Biochemist: The target is a YkgJ family cysteine cluster protein from Pseudomonas putida, or possibly one domain of it: MTQVSVLAADPAAPVSAAEATHQAQRNIALLNLDDTIDDPRYEFLEALRSGLPHRAMLNRLKKASDKINAAAMPRSACRSGCSHCCHISVLISQSEADAIGTSIGRKPRKLKERLPGVKVRDKWFKVPCTFLKKGRCSIYSERPLACRLMFNMSDTPYFCNTAIPPEESHVTMLDMRKLEEGYAKVFLKQDWGDVRDFFPPK

The starting minibinder is: MSEEERERRREEYRQMLELRGKVYTQEELSDYISRQPRKALRRREEIVAAAPSPEAAAAALDQYPENFFRGNYDDDDD

Here is the predicted structure of the unmutated complex.
């Protein structure tokens, strides 16, 4: 007899690495993102090539990222109220920090240090984002590009939990590296820092 | 931009982009978000260090994103 009830499992319940991979492959195969006429990833890359000032370019990048998010979220484990990614390091450009600051009326702190990759990760890993309030992002409409482009493509957020030992973790993300690489290269001259370096938690 | 230019760019993006998954541990996921800016900042330091003057460094930094759009990707992640 075929088992049907497995689909009702607790979202926090453990899932095997092999099952998470299988779920992600299925969910990615169901994406409707790669329509070449309306593919918002092309819109993102066109914004990077627009020649606009960084502030105007960032607005276009956010708009394209929201379209990507709208297409990918329904096939992902990511949902409203999930906050696991708010407990990992998030590097943002000065332009992103400035936009957040304008929106919330709070000037971003001038960065004190050169940006070391591993030290920034270690400093902020498992530390709630400054803007995580009561389980949700208090700056959702102004959230960083990175936060708009992360999609765990398995059926459950289980592996995103930072309490899981690293050797047991298996997060299958939709691969957005080409977009993030382009963004970082075009904004290369800016200062970059973690959200919590620009806006320290109290 | 002409329709011919638009079509060439779409073909470039089609060849550049894939729909695929990539597996990360929690530490690698945390590093994933910071990895691309960290790579770019390291490249900036290298460009500045190799340049014979501040003016040459600025010019080289302006040129750096061009390689990405021509399909010359950084290989540090793979």
């Amino acid at each position: 007899m075929t088992q049907v009830s497995v689909l009702a499992a607790d979202p926090a319940a453990p899932v095997s690495a092999a099952e998470a991979t299988h779920q992600a492959q299925r969910n990615i195969a169901l994406l409707n993102l790669d329509d070449t006429i309306d593919d918002p990833r092309y819109e993102f890359l066109e914004a990077l090539r627009s020649g606009l000032p960084h502030r105007a370019m960032l607005n276009r990048l956010k708009k394209a990222s929201d379209k990507i998010n709208a297409a990918a979220m329904p096939r992902s484990a990511c949902r409203s109220g999930c906050s696991h990614c708010c407990h990992i390091s998030v590097l943002i450009s000065q332009s992103e920090a400035d936009a957040i600051g304008t929106s919330i009326g709070r000037k971003p702190r001038k960065l004190k240090e050169r940006l070391p990759g591993v030290k920034v990760r270690d400093k902020w890993f498992k530390v709630p984002c400054t803007f995580l309030k009561k389980g949700r992002c208090s700056i959702y409409s102004e959230r960083p590009l990175a936060c708009r482009l992360m999609f765990n493509m398995s059926d459950t957020p289980y592996f995103c939990n930072t309490a899981i030992p690293p050797e047991e973790s298996h997060v299958t993300m939709l691969d957005m590296r080409k977009l993030e690489e382009g963004y970082a290269k075009v904004f290369l001259k800016q200062d970059w820092g973690d959200v919590r370096d620009f806006f320290p938690p109290k | 931009m002409s329709e011919e230019e638009r079509e060439r760019r779409r073909e470039e993006y089609r060849q550049m982009l894939e729909l695929r998954g990539k597996v990360y541990t929690q530490e690698e996921l945390s590093d994933y978000i910071s990895r691309q800016p960290r790579k770019a900042l390291r490249r900036r330091e290298e460009i500045v260090a190799a340049a014979p003057s501040p003016e040459a460094a600025a010019a080289a930094l302006d040129q750096y994103p061009e390689n990405f759009f021509r399909g010359n990707y950084d290989d540090d992640d793979d």

Structural biologist: Every structure and outcome here is a computed prediction, untested by experiment.

Biochemist: What happens with L to F at position 41 and F to Y at position 68 of the binder?

Structural biologist: The modelled interface deteriorates. The binder's L41 rests against the target's L115 and W192, whereas phenylalanine only grazes L188. Its F68 lies along the target's K178, E181, G182 and K185, but tyrosine finds no stable contact. Both larger side chains may fit poorly, and the starting design remains the running best.

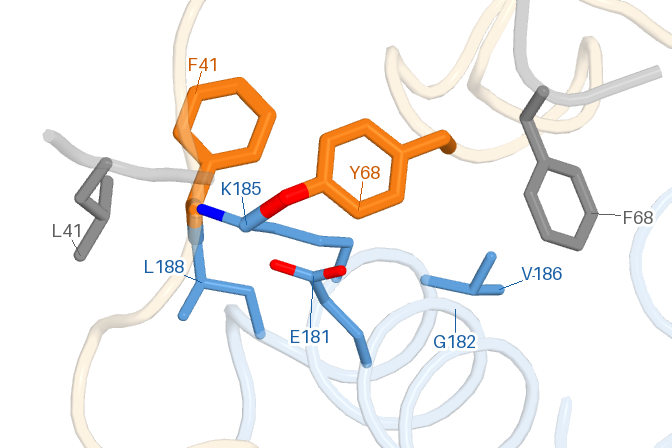
F68Y and L41F near target E181, K185 and L188, with the old binder laid onto the new pose, old side chains gray, new ones orange and target residues blue. Dashes in these pictures mark polar contacts in a single prediction; only those that persist from model to model count as bonds in the text.

Biochemist: And R to E at position 38, with F to L at position 68?

Structural biologist: Predicted binding is essentially unchanged, so neither is kept. Arginine leans on the target's G117, while glutamate hydrogen-bonds to that residue's backbone. Leucine keeps the target's G182 and K185 but loses K178 and E181. A smaller hydrophobic residue seems tolerable, unless the swaps offset each other.

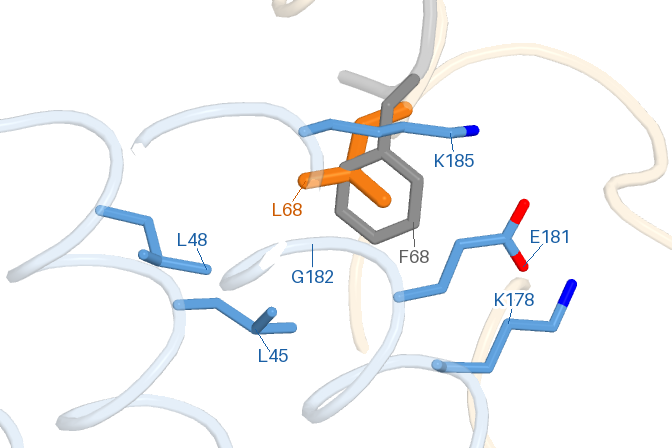
F68L beside target K178, E181, G182 and K185.

Biochemist: What about Y to K at position 13 and S to P at position 30?

Structural biologist: The pair badly underperforms in silico, and the binder cannot be placed reliably. Its Y13 normally lies against the target's Y42, L45 and E46 and hydrogen-bonds to E46 and R49; its S30 bonds to the backbone of target S89. Losing the ring or putting proline in a helix could each be responsible.

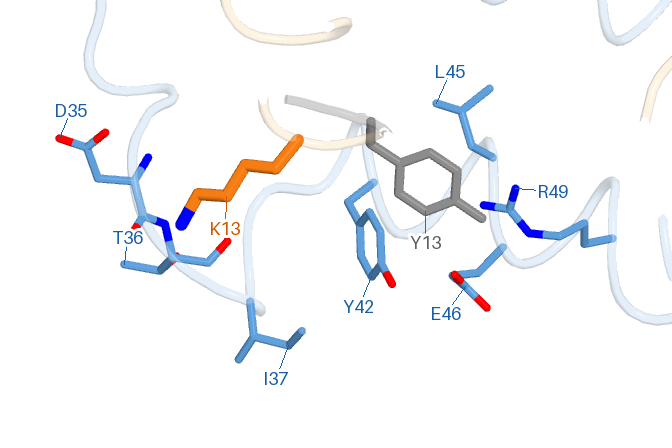
Y13K near target Y42, L45, E46 and R49.

Biochemist: How do R to K at position 9 and F to L at position 69 fare?

Structural biologist: They are predicted to diminish binding. Lysine preserves the salt bridge to the target's E46 but touches Y42 in place of R49. Leucine keeps the target's L48 and R49 while losing V186. The binder's L17 also leaves target K178, so the cost may be spread around.

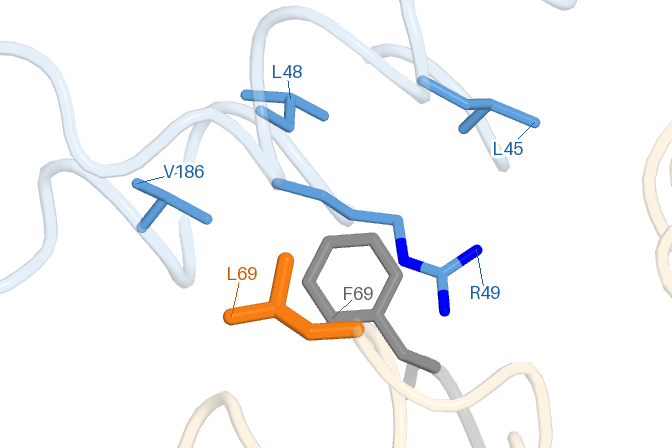
F69L near target L45, L48, R49 and V186.

Biochemist: Take R to I at position 10 and R to Y at position 14.

Structural biologist: Predicted binding is sharply reduced, with no trustworthy pose. In the binder's first helix, R10 rests on the target's Y42 and R14 just brushes it. Those modest contacts don't explain so large a drop.

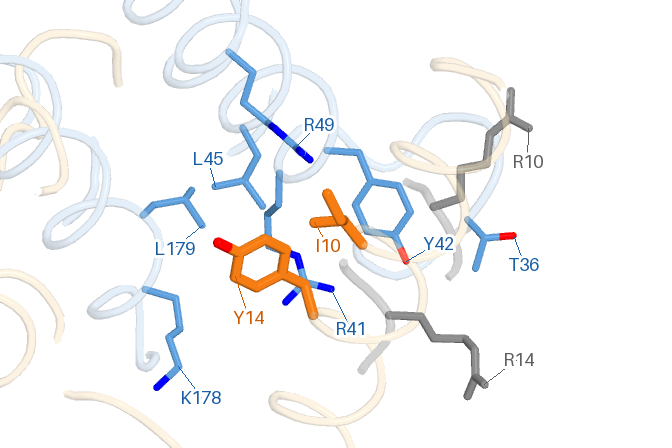
R10I and R14Y near target R41 and Y42, with the variant laid onto the earlier design's pose.

Biochemist: Suppose we have R to S at position 14 and L to K at position 17.

Structural biologist: The modelled interface deteriorates severely. The binder's loop residue L17 nestles among the target's R41, Y42, L45 and K178, whereas lysine only skims D34, R41 and Y42. Serine loses arginine's faint contact with target Y42. A positive charge probably suits leucine's hydrophobic site poorly, especially with basic neighbours, though the swaps aren't separated.

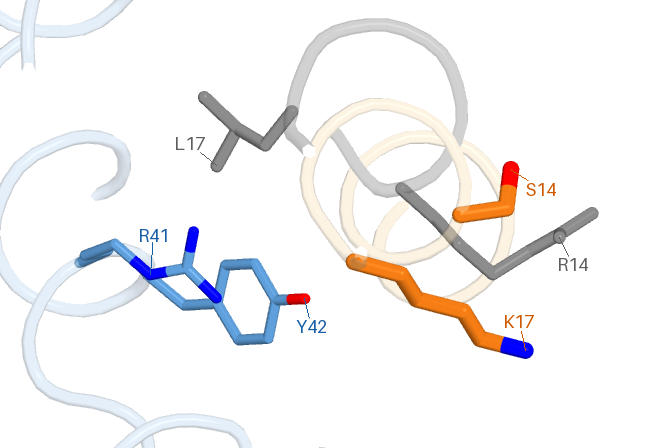
L17K and R14S near target R41 and Y42, with the old binder laid onto the new pose.

Biochemist: What comes of Y to E at position 32 and F to E at position 68?

Structural biologist: That variant underperforms in silico. Glutamate at 32 still touches the target's R177 but loses tyrosine's hydrogen bond to the M176 backbone. At 68, glutamate hardly reaches the target's K185 and V186. Alongside the tyrosine and leucine results, this suggests position 68 prefers a nonpolar side chain, despite the lysines nearby.

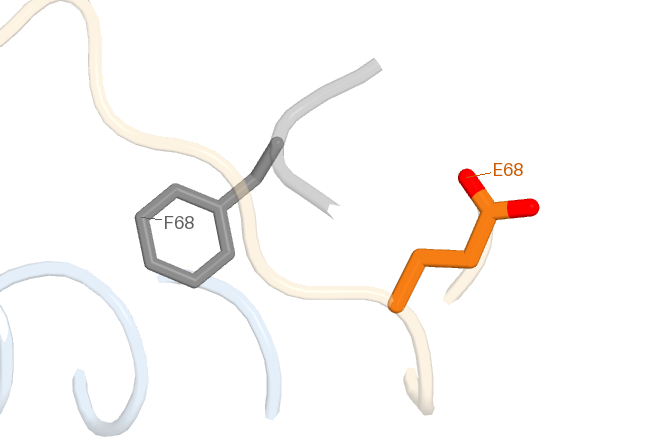
F68E, with the old binder laid onto the new pose and no target residue close enough to draw.

Biochemist: This round has R to Q at position 20 and G to D at position 21.

Structural biologist: They are predicted to diminish binding greatly. The binder's R20 makes both a salt bridge and a backbone-to-backbone hydrogen bond with the target's D175; glutamine hydrogen-bonds to it but cannot pair charges. Aspartate replaces a strand glycine near the target's hydrophobic I28, plausibly a poor place for a charge.

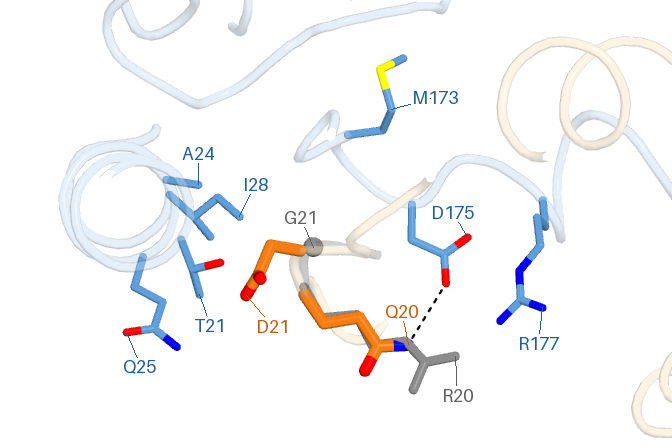
R20Q and G21D near target I28, M173, D175 and R177.

Biochemist: And R to Y at position 9, plus R to I at position 14?

Structural biologist: Predicted binding is much reduced, and the placement is too uncertain to read contacts. Tyrosine cannot reproduce the salt bridge from binder R9 to target E46. Every variant replacing binder R14 has now fared very poorly, but each carries a second swap, so its role stays unproven.

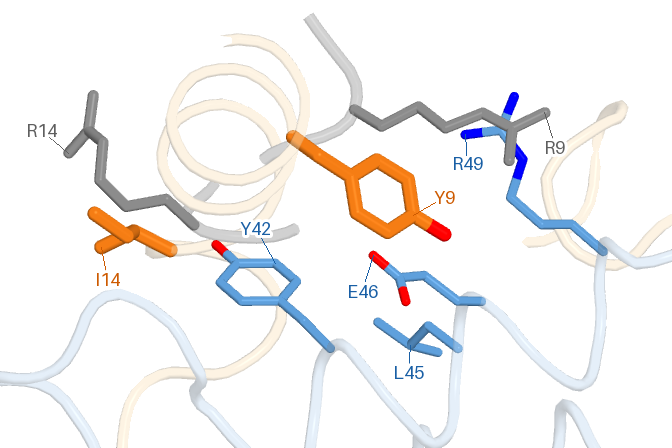
R9Y and R14I near target Y42, L45, E46 and R49.

Biochemist: What about L to P at position 17 and F to I at position 69?

Structural biologist: These underperform heavily in silico, leaving no dependable pose. Proline would restrict the binder's loop and remove leucine's reach toward the target's Y42 and L45, echoing the loss with lysine. Whether isoleucine can replace phenylalanine against the target's L48, R49 and V186 is unclear.

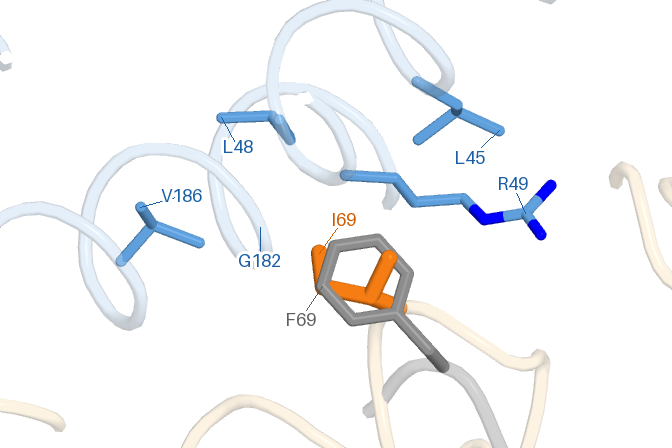
F69I near target L45, L48, R49 and V186.

Biochemist: How about I to L at position 33 and F to L at position 69?

Structural biologist: The modelled interface improves greatly, making this the running best. In the binder's loop, isoleucine touches the target's I88, V90 and M150; leucine adds C85, A146 and C147. Branching farther from the backbone may let it fill this hydrophobic pocket better. At 69, leucine touches target R49 and bonds to it through the backbone. That swap also appeared in a losing pair, so position 33 is the likelier source of the gain, though it is never changed alone.

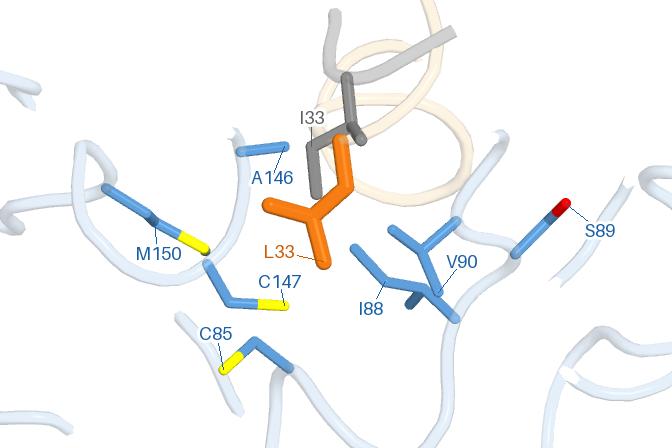
I33L among target C85, I88, V90, A146, C147 and M150.

Biochemist: On that background, what do L to F at position 19 and R to K at position 38 do?

Structural biologist: Predicted binding is reduced. Phenylalanine keeps the target's L31 and L33 but trades D34 for R41. Arginine at 38 touches the target's L91 and bonds to the backbones of P116 and G117, while lysine retains only G117, perhaps because of its shorter reach.

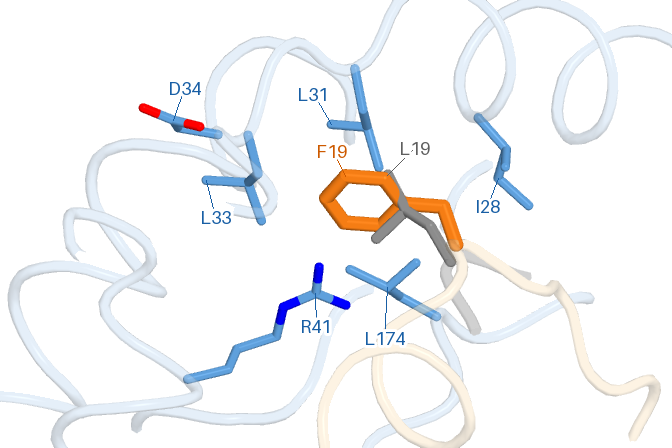
L19F near target L31, L33, D34 and R41.

Biochemist: And M to V at position 16, with P to A at position 65?

Structural biologist: The pair is predicted to boost binding and becomes the running best. Valine keeps the target's K178 but loses L45, and alanine only brushes K185, where proline rested. Elsewhere, binder A40 gains target L188, and binder A58's backbone bonds to target K189. The swapped residues' contacts don't explain the gain; removing proline may let the fourth helix settle better.

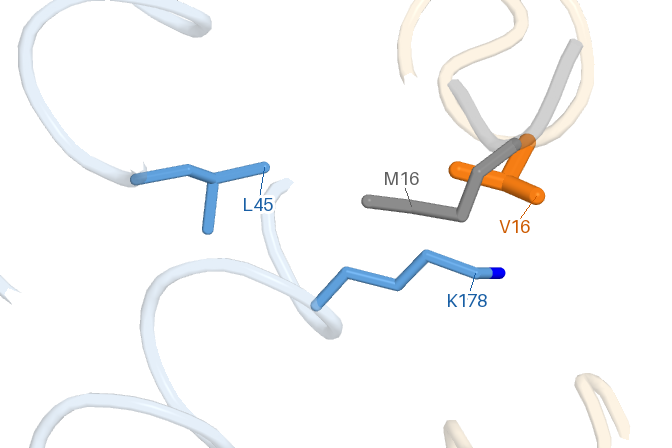
M16V near target L45 and K178.

Biochemist: What follows from K to Y at position 22 and D to Y at position 74?

Structural biologist: The modelled interface deteriorates. Tyrosine at 22 preserves the backbone pairing with the target's M173 and removes a positive charge near R177. At 74, however, tyrosine loses aspartate's salt bridge to the target's K185 and its backbone bond to E181, which looks the likelier cost.

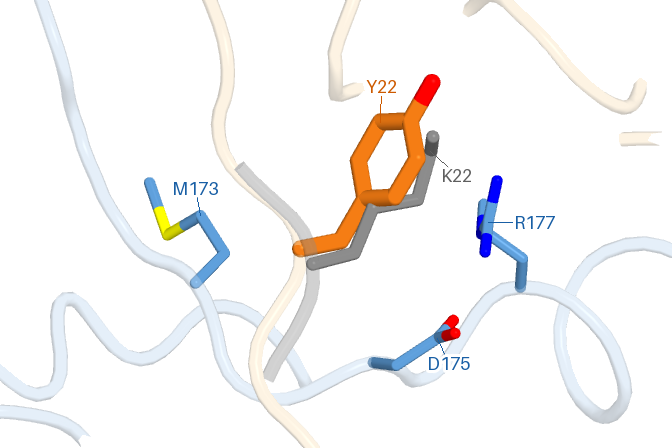
K22Y beside target M173, D175 and R177.

Biochemist: Consider E to D at position 28 and A to V at position 65.

Structural biologist: Together they underperform in silico. Aspartate gains a salt bridge to the target's R121, where glutamate had no lasting contact, and valine sits more fully against K185 and V186. Yet binder Y13 loses its bond to target R49, and binder L17 leaves target K178. Local gains may come at the expense of the wider fit.

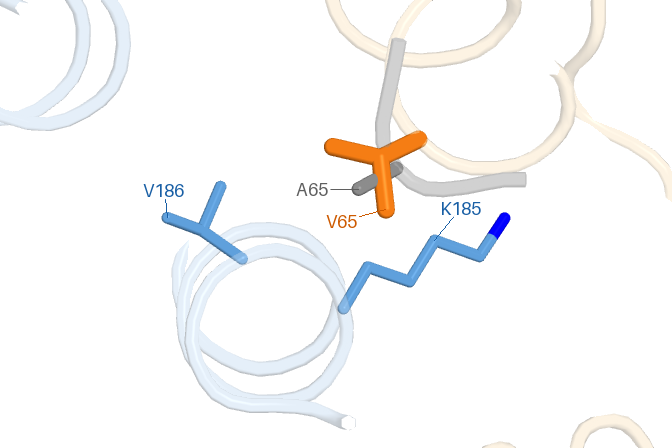
A65V beside target K185 and V186.

Biochemist: What about D to Q at position 31 and Y to M at position 32?

Structural biologist: Predicted binding is reduced, and the binder shifts. Glutamine loses aspartate's light touch on the target's S89. Methionine keeps tyrosine's contacts with the target's M150 and M173 and adds V171, but binder L17 and L19 lose contacts. With glutamate also losing out here, the ring may help hold the pose.

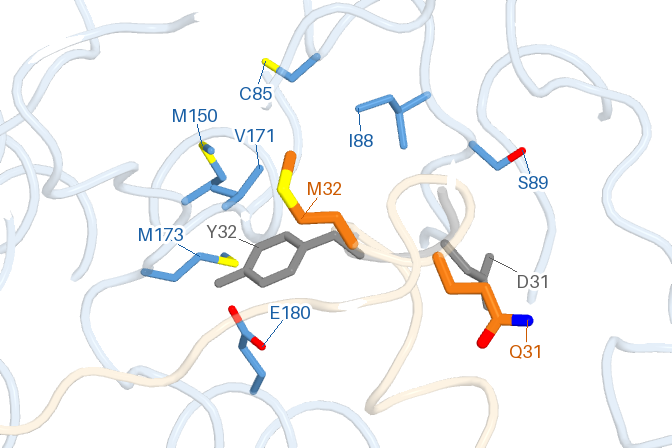
Y32M and D31Q near target S89, M150, V171 and M173.

Biochemist: And K to Q at position 22, with S to D at position 34?

Structural biologist: They are predicted to diminish binding substantially. Glutamine keeps the backbone pairing with the target's M173 but leaves R177. Serine at 34 bonds to the target's backbone at S89, V90 and L91; aspartate retains the latter two and another bond to S89. A charge may sit badly there, though these small changes don't fully explain the drop.

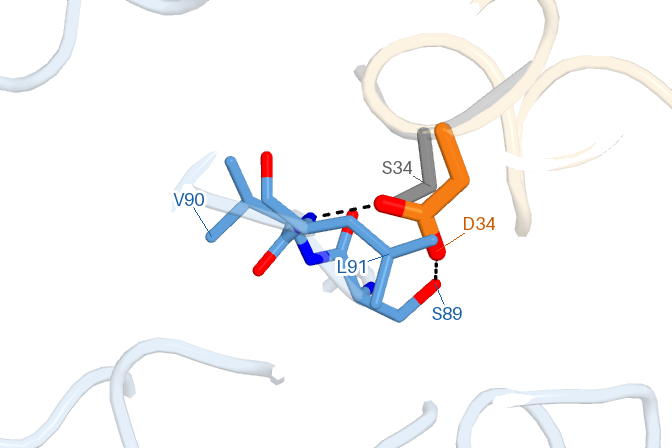
S34D beside target S89, V90 and L91.

Biochemist: How do E to P at position 18 and D to E at position 31 fare?

Structural biologist: Predicted binding is about unchanged, so the running best stands. Proline, like glutamate before it, only skims the target's R41. At 31, the longer glutamate reaches target R121, while binder S34 loses a bond to target S89. Both positions appear peripheral.

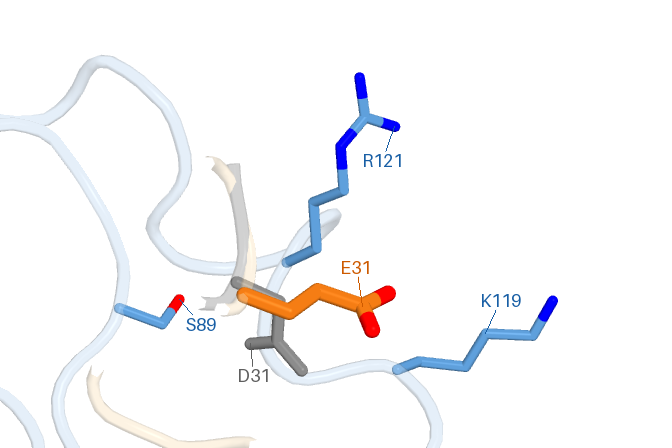
D31E near target S89, K119 and R121.

Biochemist: Which design comes out best overall?

Structural biologist: The one carrying M to V at position 16, I to L at position 33, P to A at position 65 and F to L at position 69. It far outperforms the start in silico, with a confidently modelled interface: MSEEERERRREEYRQVLELRGKVYTQEELSDYLSRQPRKALRRREEIVAAAPSPEAAAAALDQYAENFLRGNYDDDDD

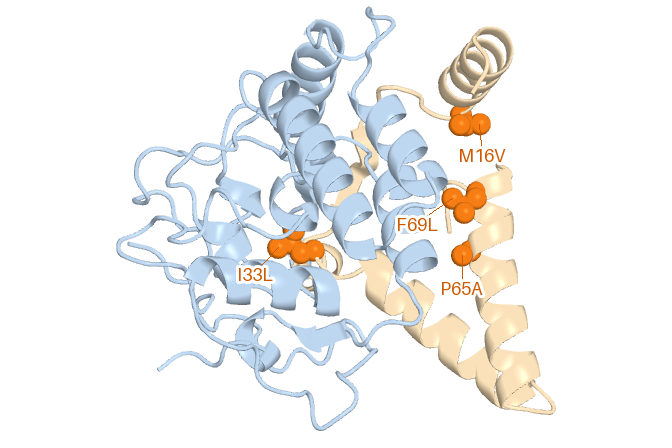
The final complex, with the target pale blue, the binder pale orange and side chains differing from the start as orange spheres.

Biochemist: So what does this target want from a binder?

Structural biologist: The predictions favor hydrophobic side chains of the right shape, above all leucine at binder position 33, in the target pocket lined by I88, V90, A146 and M150. They also favor binder Y13 and L17 against target Y42 and L45, binder Y32 on target M150 and M173, binder L41 on target W192, and a nonpolar residue at 68 over target G182.

Around these, the binder's K22 and Y24 pair backbones with the target's M173 and V171, and its small, neutral S34 bonds along target S89 to L91. Binder R9, R20 and D74 form salt bridges to target E46, D175 and K185, respectively. Small residues seem to suit binder positions 16 and 65.

Because the swaps come in pairs, individual preferences remain inferences. Still, the predictions argue against charges at binder positions 13, 17, 21, 32, 34 and 68, bulkier rings at 19 and 41, proline at 17 or 30, replacing R14, and adding local contacts at the expense of established ones.